The target was an NlpC/P60 domain-containing protein from an unclassified Endozoicomonas, possibly represented by a single domain. The binder was a nanobody of 119 residues, numbered sequentially rather than by an antibody convention.

Target sequence: MNIIPYLDRYWKKGEYDCWSLVREVYRQEAGIDLPVIVVDVDNLRDVLRAFTDEHNLSCWHPVPEPEHLCLAFFSPGRHHTTHCGIWLDIADGRFLHLPRNSFTVCEDRQGLERGGWVNPSFYRYSASSGVS

Starting nanobody: QVKLEESGGGLVQAGRSLRLSCAASEHLGSIQAMGWFRQAPGKERESVAVIDLDLGLTSYADSVKGRFTISRDNAKKTLYLQMNSLKPEDTAVYYCAAKEYGESEINSWGQGTQVTVSS

Predicted starting complex, target first:
Amino acid sequence: MNIIPYLDRYWKKGEYDCWSLVREVYRQEAGIDLPVIVVDVDNLRDVLRAFTDEHNLSCWHPVPEPEHLCLAFFSPGRHHTTHCGIWLDIADGRFLHLPRNSFTVCEDRQGLERGGWVNPSFYRYSASSGVS
Amino acid sequence: QVKLEESGGGLVQAGRSLRLSCAASEHLGSIQAMGWFRQAPGKERESVAVIDLDLGLTSYADSVKGRFTISRDNAKKTLYLQMNSLKPEDTAVYYCAAKEYGESEINSWGQGTQVTVSS
């Protein structure tokens, strides 16, 4: 996967955030149009409520180990906010994510921890359909 | 916290070249990523070029691809932007920015250098 197109994305309040980056990558790399979520991404409960729409929740399956292009939710170590990104099977595993007031970052778990993010949770996307 | 200072801006005719410099107060090894941004009058600040110092990857805005090149010199603690084939649309204040390891966001901005491209 070529990450170069995403590296110049810049965080902009109300226009482009960590979820916007995830949506762009899923559309470009997998052809999947994830929903726009209009919630306060600084609050884990609000983010999880945005995903509790039964269709969206049933599309995301927790996995114990990261897989290429899987969604990662980051726990706030020293932050009071939630954050998200994508795990990529490159360079022994990297997280592609867009922090507040930053450009896109591609870093390993140690880098995330230095930035105050810990204990990532991983989710695989699988569209489910009861009708063919 | 690293301090950044831009230089190399000026007035230049379209089709000509300029090289911007961004001098850092500290060794670049503390910096995870750096970039050049620009802001034209009455417009929002936009990303121009970014270098991920961990992976050694560079990325460019579509409007500057093939004309601009971001690079670094670790010994001089300096980030560069080589701007070739300049156009009037490139007229803006250019800013250097850095995100250091251990920071959750861009934590250093330069004060900017003016680039003016005349036809």
């Amino acid at each position: 996967m070529n990450i170069i197109p995403y590296l110049d994305r810049y965080w902009k309040k109300g226009e482009y955030d960590c979820w916007s980056l995830v949506r762009e990558v899923y559309r470009q790399e997998a052809g999947i149009d994830l929903p726009v979520i209009v919630v306060d991404v600084d609050n884990l409960r609000d983010v999880l409520r945005a995903f509790t729409d039964e269709h969206n929740l049933s599309c995301w399956h927790p996995v114990p180990e990261p897989e290429h292009l899987c969604l990662a939710f980051f726990s706030p170590g020293r932050h009071h906010t939630t954050h998200c990104g994508i795990w990529l099977d490159i360079a022994d595993g990297r997280f592609l994510h867009l922090p507040r007031n930053s450009f896109t970052v591609c870093e390993d778990r140690q880098g995330l921890e230095r930035g105050g993010w810990v204990n990532p949770s991983f989710y695989r996307y699988s569209a489910s359909s009861g009708v063919s | 916290q690293v301090k950044l200072e831009e230089s190399g801006g000026g007035l230049v005719q379209a089709g000509r070249s300029l090289r911007l410099s961004c001098a850092a107060s500290e060794h670049l090894g503390s910096i995870q990523a750096m970039g050049w941004f620009r802001q034209a009058p009455g417009k929002e600040r936009e990303s121009v070029a970014v270098i991920d110092l961990d992976l050694g990857l560079t990325s460019y805005a579509d409007s500057v691809k093939g004309r601009f090149t971001i690079s670094r010199d670790n010994a001089k603690k300096t980030l560069y932007l080589q701007m070739n084939s300049l156009k009037p649309e490139d007229t803006a204040v250019y800013y250097c920015a850095a995100k250091e390891y251990g920071e959750s966001e861009i934590n250093s901005w330069g004060q900017g250098t003016q680039v003016t491209v005349s036809s």

The site combined the target's N-terminal region, from Ile3 to Lys12, with a loop and strand running from Pro99 to Glu107. Target Arg94, Arg114 and Gly115 lay nearby. All structures and outcomes below were computed, and none was checked by experiment.

## Variant 1: CDR3 positions 101, 102 and 106

The variant carrying tyrosine 101 to phenylalanine, glycine 102 to lysine and isoleucine 106 to valine gained predicted affinity. Val106 lost isoleucine's packing on target Tyr10, but stayed against Ser102 and Phe103 and added a backbone-to-backbone hydrogen bond with Asn101. The other two new residues only grazed target Arg114. The added bond may have helped, although no mutation was tested alone. This design became the current lead.

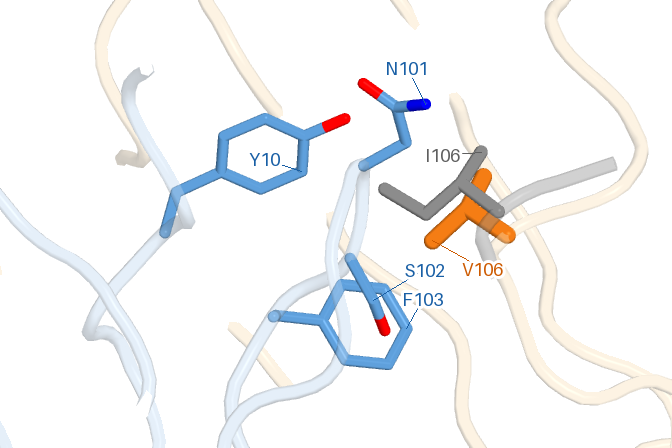
Isoleucine 106 to valine near target Tyr10, Asn101, Ser102 and Phe103, with the old side chain gray, the new one orange and target residues blue. Only one of the repeated predictions is pictured each time, with dashes for its possible hydrogen bonds; the description keeps to bonds found in a majority of the models.

## Variant 2: Positions 33, 50 and 105

Together, alanine 33 to proline, valine 50 to alanine and glutamate 105 to aspartate sharply lowered predicted affinity. Binder Ala33 and Val50 had both rested on target Phe103, while Glu105 hydrogen-bonded to Asn101. Shorter side chains may have fallen short of these partners. The variant had no reliable pose, however, so its contacts were unknown.

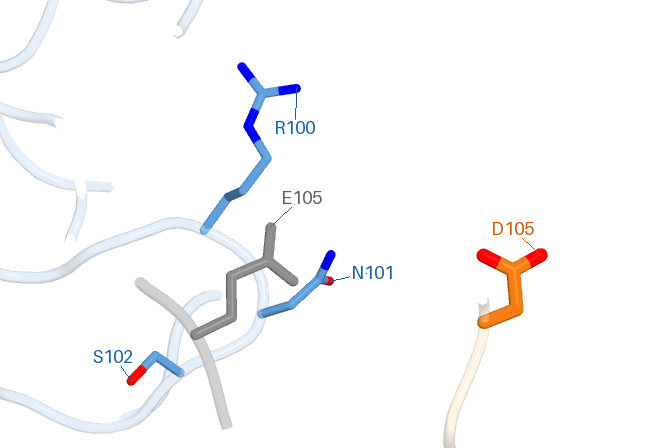
Glutamate 105 to aspartate, overlaid on the earlier pose, near target Arg100, Asn101 and Ser102.

## Variant 3: Positions 32 and 59

With glutamine 32 to arginine and serine 59 to glutamate, modelled binding went down steeply and the placement became uncertain. Binder Gln32 had hydrogen-bonded to target Glu107, and Ser59 to the backbone of Ile4. Arginine could in principle pair with Glu107, but glutamate probably brought unwelcome bulk and charge near target Asp8.

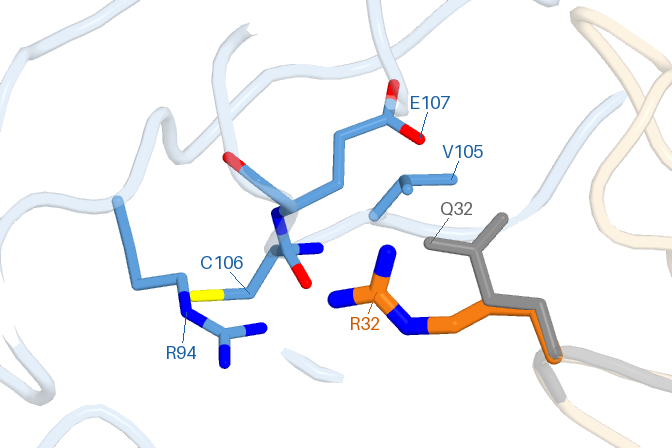
Glutamine 32 to arginine, overlaid on the earlier pose, near target Arg94, Val105, Cys106 and Glu107.

## Variant 4: Positions 33, 57 and 59

Upon mutation of alanine 33 to serine, leucine 57 to valine and serine 59 to glutamate, the complex was predicted to form far less readily. Binder Leu57 had covered target Ile3, Ile4 and Leu7, a hydrophobic patch that valine might not span. No dependable pose emerged, and the recurring glutamate could also have been responsible.

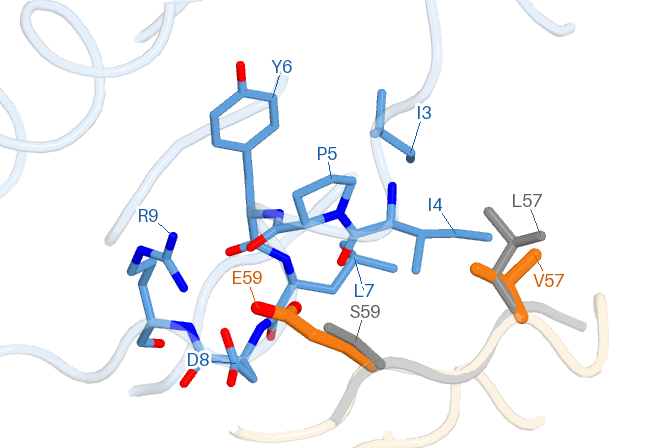
Serine 59 to glutamate and leucine 57 to valine, overlaid on the earlier pose, beside target Ile3 through Arg9.

## Variant 5: Positions 52, 54 and 105

The variant combining aspartate 52 to proline, aspartate 54 to serine and glutamate 105 to tyrosine lost much of its predicted affinity and could not be placed confidently. Serine could not reproduce the salt bridge from binder Asp54 to target Arg94. Proline may also have distorted CDR2, and tyrosine may have disturbed the hydrogen bond to target Asn101.

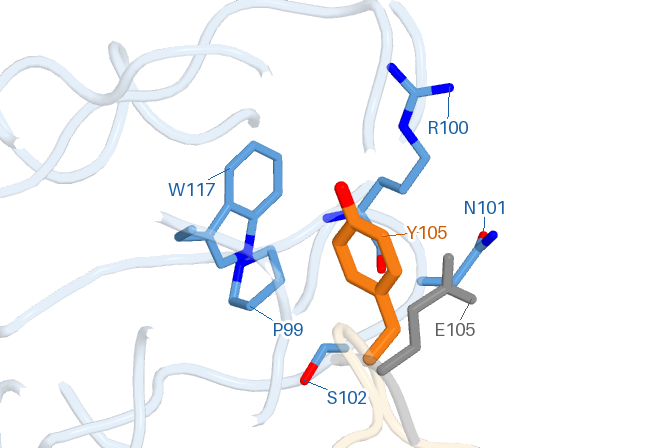
Glutamate 105 to tyrosine, overlaid on the earlier pose, near target Pro99 through Ser102 and Trp117.

## Variant 6: CDR3 positions 99, 103 and 106

Changing lysine 99 to arginine, glutamate 103 to aspartate and valine 106 to glutamate greatly reduced computed affinity, leaving the pose unresolved. Binder Lys99 had lain against target Phe103 and Val105, and Val106 also against Phe103. A carboxylate beside that aromatic ring was plausibly costly.

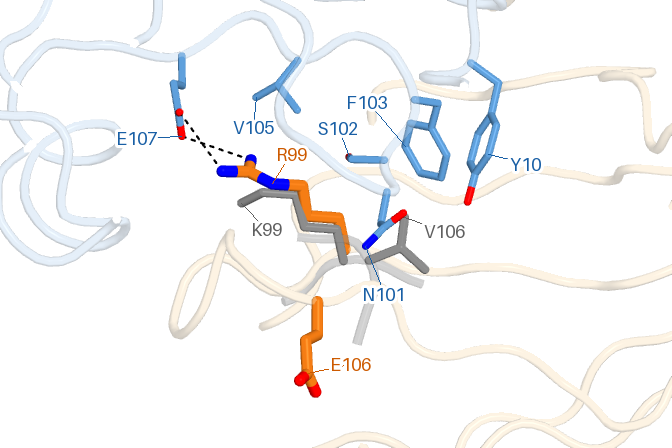
Lysine 99 to arginine and valine 106 to glutamate near target Tyr10, Asn101, Phe103 and Val105.

## Variant 7: Positions 32, 35 and 103

When glutamine 32 to asparagine, glycine 35 to tyrosine and glutamate 103 to leucine were applied, predicted binding fell heavily, with no convincing pose. Asparagine may have been too short to reach target Glu107. Binder Gly35 had just touched target Phe103, so a tyrosine there could have occupied the space that ring needed.

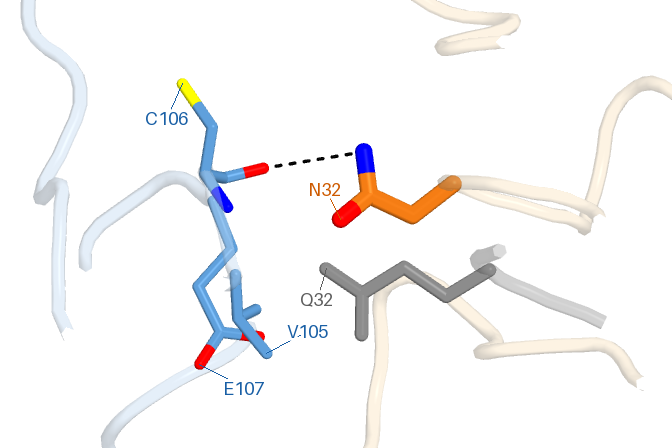
Glutamine 32 to asparagine near target Val105, Cys106 and Glu107.

## Variant 8: CDR3 positions 99, 101 and 106

After mutation of lysine 99 to isoleucine, phenylalanine 101 to glutamine and valine 106 to leucine, the modelled complex formed much less readily and its geometry was uncertain. Positions 99 and 106 both received hydrophobic residues beside target Phe103, suggesting that hydrophobicity alone was insufficient. Altered branching may have spoiled the fit, or glutamine may have unsettled the loop.

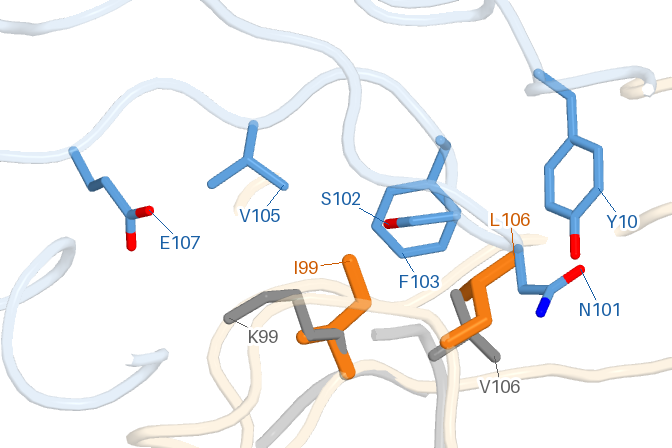
Lysine 99 to isoleucine and valine 106 to leucine, overlaid on the earlier pose, near target Tyr10, Phe103 and Val105.

## Variant 9: CDR2 positions 50, 57 and 59

The variant with valine 50 to isoleucine, leucine 57 to phenylalanine and serine 59 to arginine suffered a large loss of predicted affinity. All three mutations enlarged residues that already met the target's N-terminal region, between Ile3 and Asp8. Crowding was a plausible cause, though no trustworthy pose was available to show it.

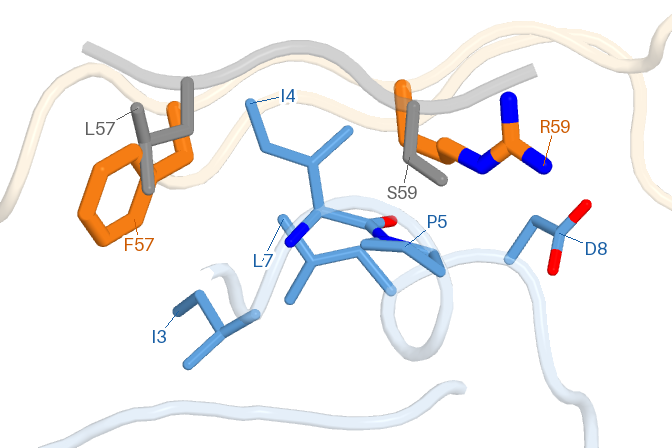
Serine 59 to arginine and leucine 57 to phenylalanine near target Ile3, Ile4, Leu7 and Asp8.

## Variant 10: Positions 55, 104 and 105

The combination of leucine 55 to phenylalanine, serine 104 to lysine and glutamate 105 to histidine lowered expected affinity severely and left the orientation in doubt. Binder Leu55 had sat against target Cys106, Ser104 against Gly115, and Glu105 against Asn101. Bulkier replacements may have held these surfaces apart.

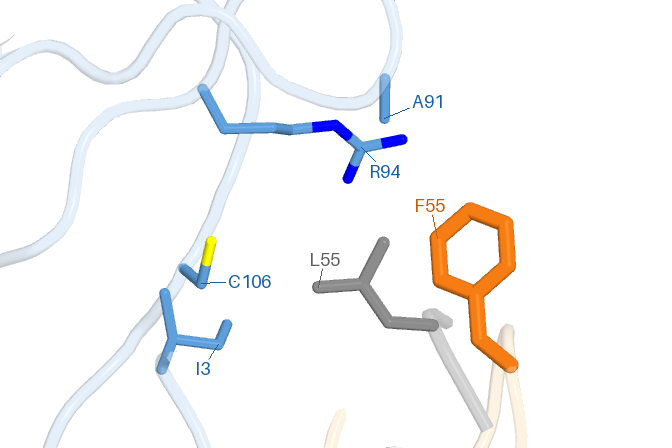
Leucine 55 to phenylalanine, overlaid on the earlier pose, near target Ile3, Ala91, Arg94 and Cys106.

## Variant 11: Positions 33, 58 and 101

With alanine 33 to isoleucine, threonine 58 to arginine and phenylalanine 101 to isoleucine, predicted binding went up. Ile33 reached target Val105 as well as Phe103, and Ile101 settled against Arg114, which phenylalanine had only brushed. Position 58 remained marginal.

Elsewhere, binder Val50 gained packing on target Leu7, while Lys99 lost it on Phe103, Val106 on Ser102, and Trp109 on Tyr10. The new nonpolar contacts may have outweighed these losses, and the variant became the current lead.

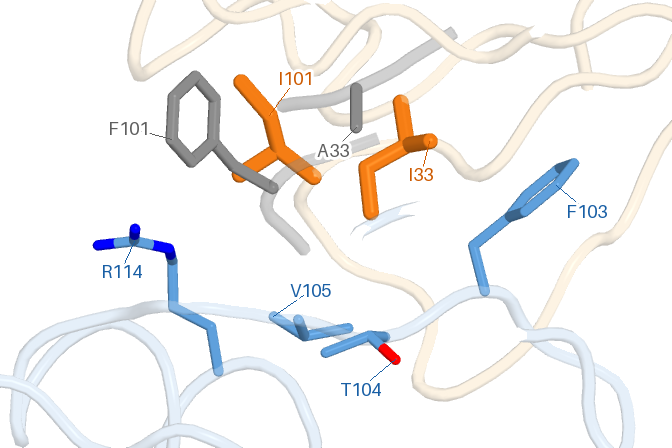
Alanine 33 to isoleucine and phenylalanine 101 to isoleucine near target Phe103, Thr104, Val105 and Arg114.

## Variant 12: Positions 32, 57 and 101

Upon mutation of glutamine 32 to asparagine, leucine 57 to isoleucine and isoleucine 101 to tryptophan, the complex was expected to form far less readily, and no pose was well supported. The shorter amide again put the bond to target Glu107 at risk. Tryptophan may also have fitted poorly where isoleucine had met target Arg114.

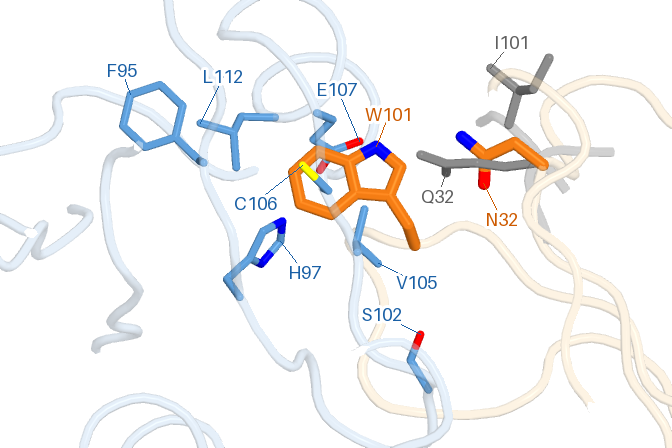
Isoleucine 101 to tryptophan and glutamine 32 to asparagine, overlaid on the earlier pose, near target Phe95, His97, Val105 and Glu107.

## Variant 13: Positions 59, 104 and 105

The variant bearing serine 59 to asparagine, serine 104 to lysine and glutamate 105 to aspartate lost predicted affinity by a wide margin and lacked a credible pose. Binder Ser59 had been enclosed by target Ile4, Leu7 and Asp8, perhaps too tightly for asparagine. Both other mutations had appeared in earlier unfavorable combinations, so the cause remained ambiguous.

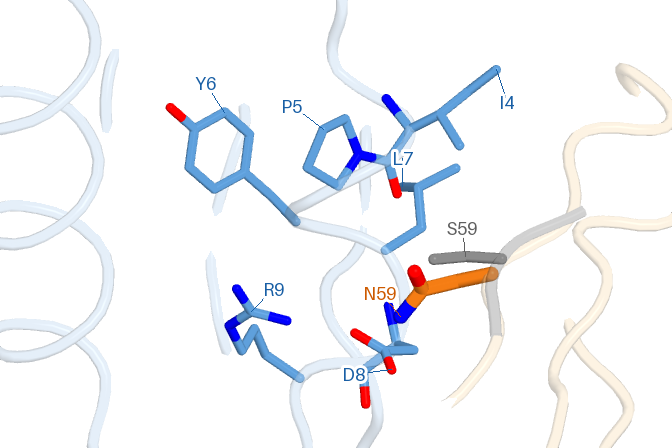
Serine 59 to asparagine, overlaid on the earlier pose, beside target Ile4 through Arg9.

## Variant 14: Positions 32, 55 and 106

Introducing glutamine 32 to asparagine, leucine 55 to isoleucine and valine 106 to threonine cut computed affinity drastically, leaving the arrangement uncertain. Binder Val106 packed on target Tyr10 in the current lead, a contact that threonine would make more polar. Isoleucine might have fitted target Cys106 differently, although Asn32 again confounded the comparison.

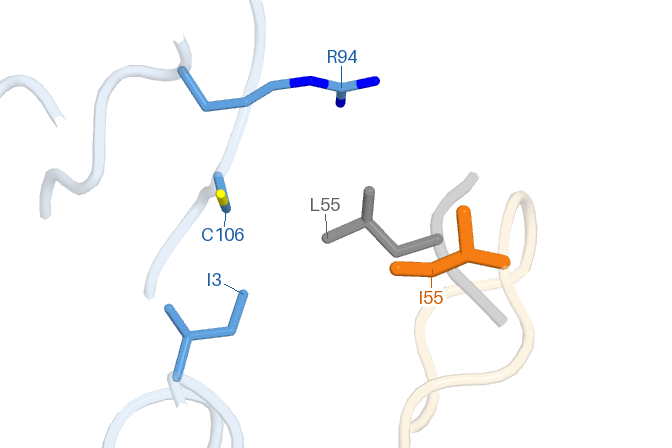
Leucine 55 to isoleucine, overlaid on the earlier pose, near target Ile3, Arg94 and Cys106.

## Variant 15: Positions 35, 54 and 55

When glycine 35 to tyrosine, aspartate 54 to histidine and leucine 55 to methionine were applied, modelled binding dropped steeply, without a reliable placement. Histidine, like serine before it, removed the negative charge paired with target Arg94. Crowding of target Phe103 by tyrosine was another possible explanation.

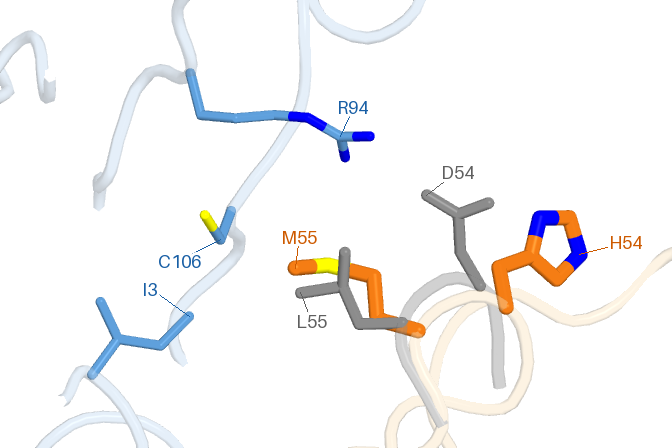
Leucine 55 to methionine and aspartate 54 to histidine, overlaid on the earlier pose, near target Ile3, Arg94 and Cys106.

## Variant 16: CDR3 positions 101, 104 and 106

Following isoleucine 101 to glutamate, serine 104 to phenylalanine and valine 106 to threonine, the complex was predicted to form much less readily, and its pose was doubtful. Glutamate might have paired with target Arg114, but any benefit was evidently insufficient. Phenylalanine, like lysine, may have been too large where binder Ser104 had met target Gly115.

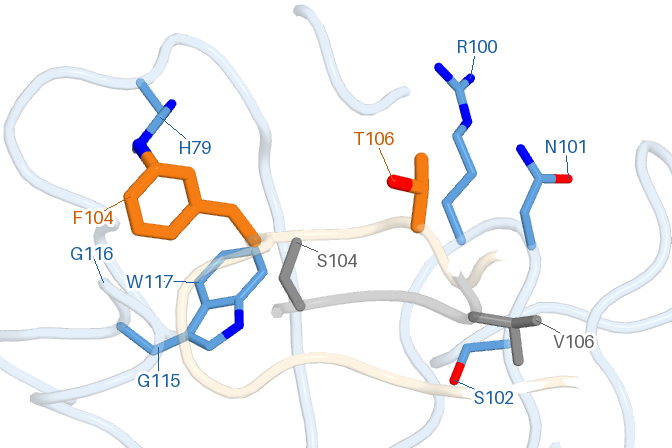
Serine 104 to phenylalanine and valine 106 to threonine near target His79, Asn101, Gly115 and Trp117.

## Variant 17: Positions 32, 59 and 102

The variant with glutamine 32 to arginine, serine 59 to tyrosine and lysine 102 to tryptophan lost a great deal of predicted affinity and could not be positioned with confidence. Binder Lys102 had scarcely met the target, whereas Gln32 and Ser59 had each supplied a hydrogen bond. Tyrosine could have crowded target Ile4, Leu7 and Asp8.

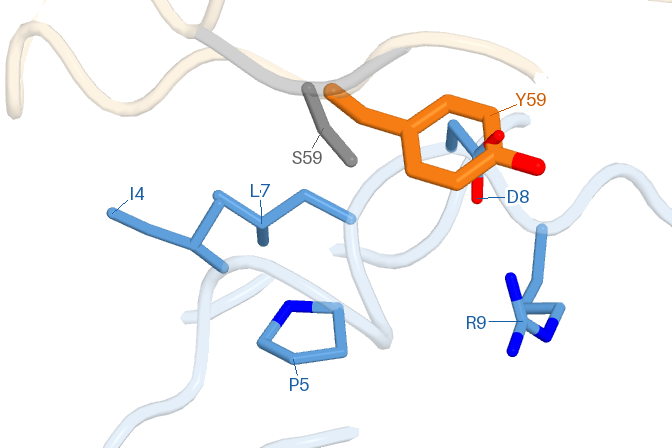
Serine 59 to tyrosine, overlaid on the earlier pose, near target Ile4, Leu7 and Asp8.

## Variant 18: CDR2 positions 58 and 59

Together, arginine 58 to alanine and serine 59 to glycine raised predicted affinity, and this variant became the current lead. The contacts did not explain the gain. Both new residues touched the target only lightly, the hydrogen bond to target Ile4 disappeared, and binder Ala61 lost its backbone bond to Asp8. Relief of crowding was possible and would fit the results with larger residues at 59, but alanine may also have contributed.

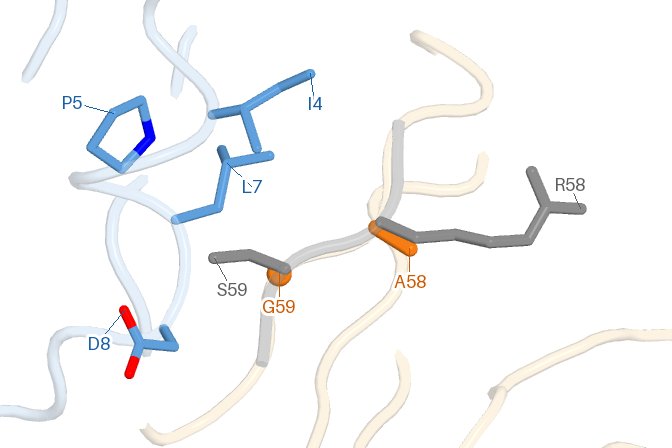
Serine 59 to glycine and arginine 58 to alanine near target Ile4, Pro5, Leu7 and Asp8.

## What the predictions favored

Variant 18 was the best design overall, with a confidently modelled interface and far better predicted binding than the starting nanobody. It carried Ile33, Ala58, Gly59, Ile101, Lys102 and Val106.

Final nanobody: QVKLEESGGGLVQAGRSLRLSCAASEHLGSIQIMGWFRQAPGKERESVAVIDLDLGLAGYADSVKGRFTISRDNAKKTLYLQMNSLKPEDTAVYYCAAKEIKESEVNSWGQGTQVTVSS

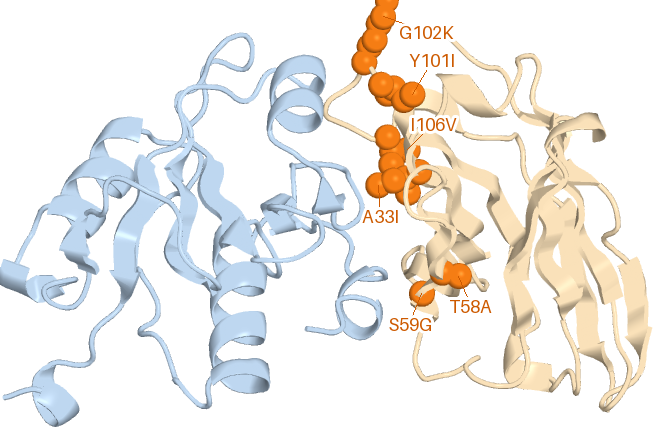
The final complex, with the target pale blue, the binder pale orange and side chains that differ from the start as orange spheres.

The predictions favored a closely fitted hydrophobic center. Binder Ile33, Phe37 and Val50 surrounded target Phe103, with Ile33 and Lys99 also meeting Val105. Binder Val106 packed on target Tyr10 and bonded to the Asn101 backbone, while Leu55 covered Cys106 and Leu57 covered Ile3 and Ile4.

Around this center, the favored designs kept complementary polar groups. Binder Gln32 hydrogen-bonded to target Glu107, and Ser47 to the Asp8 backbone. Binder Glu44, Asp54 and Glu105 formed salt bridges with target Lys12, Arg94 and Arg100, respectively, and Glu105 also bonded to Asn101.

Because mutations always came in groups, the cautions remained tentative. The predictions favored small residues at binder positions 35, 59 and 104, and argued against shortening Gln32 or Glu105, removing the charge at 54, or placing polar side chains at 106.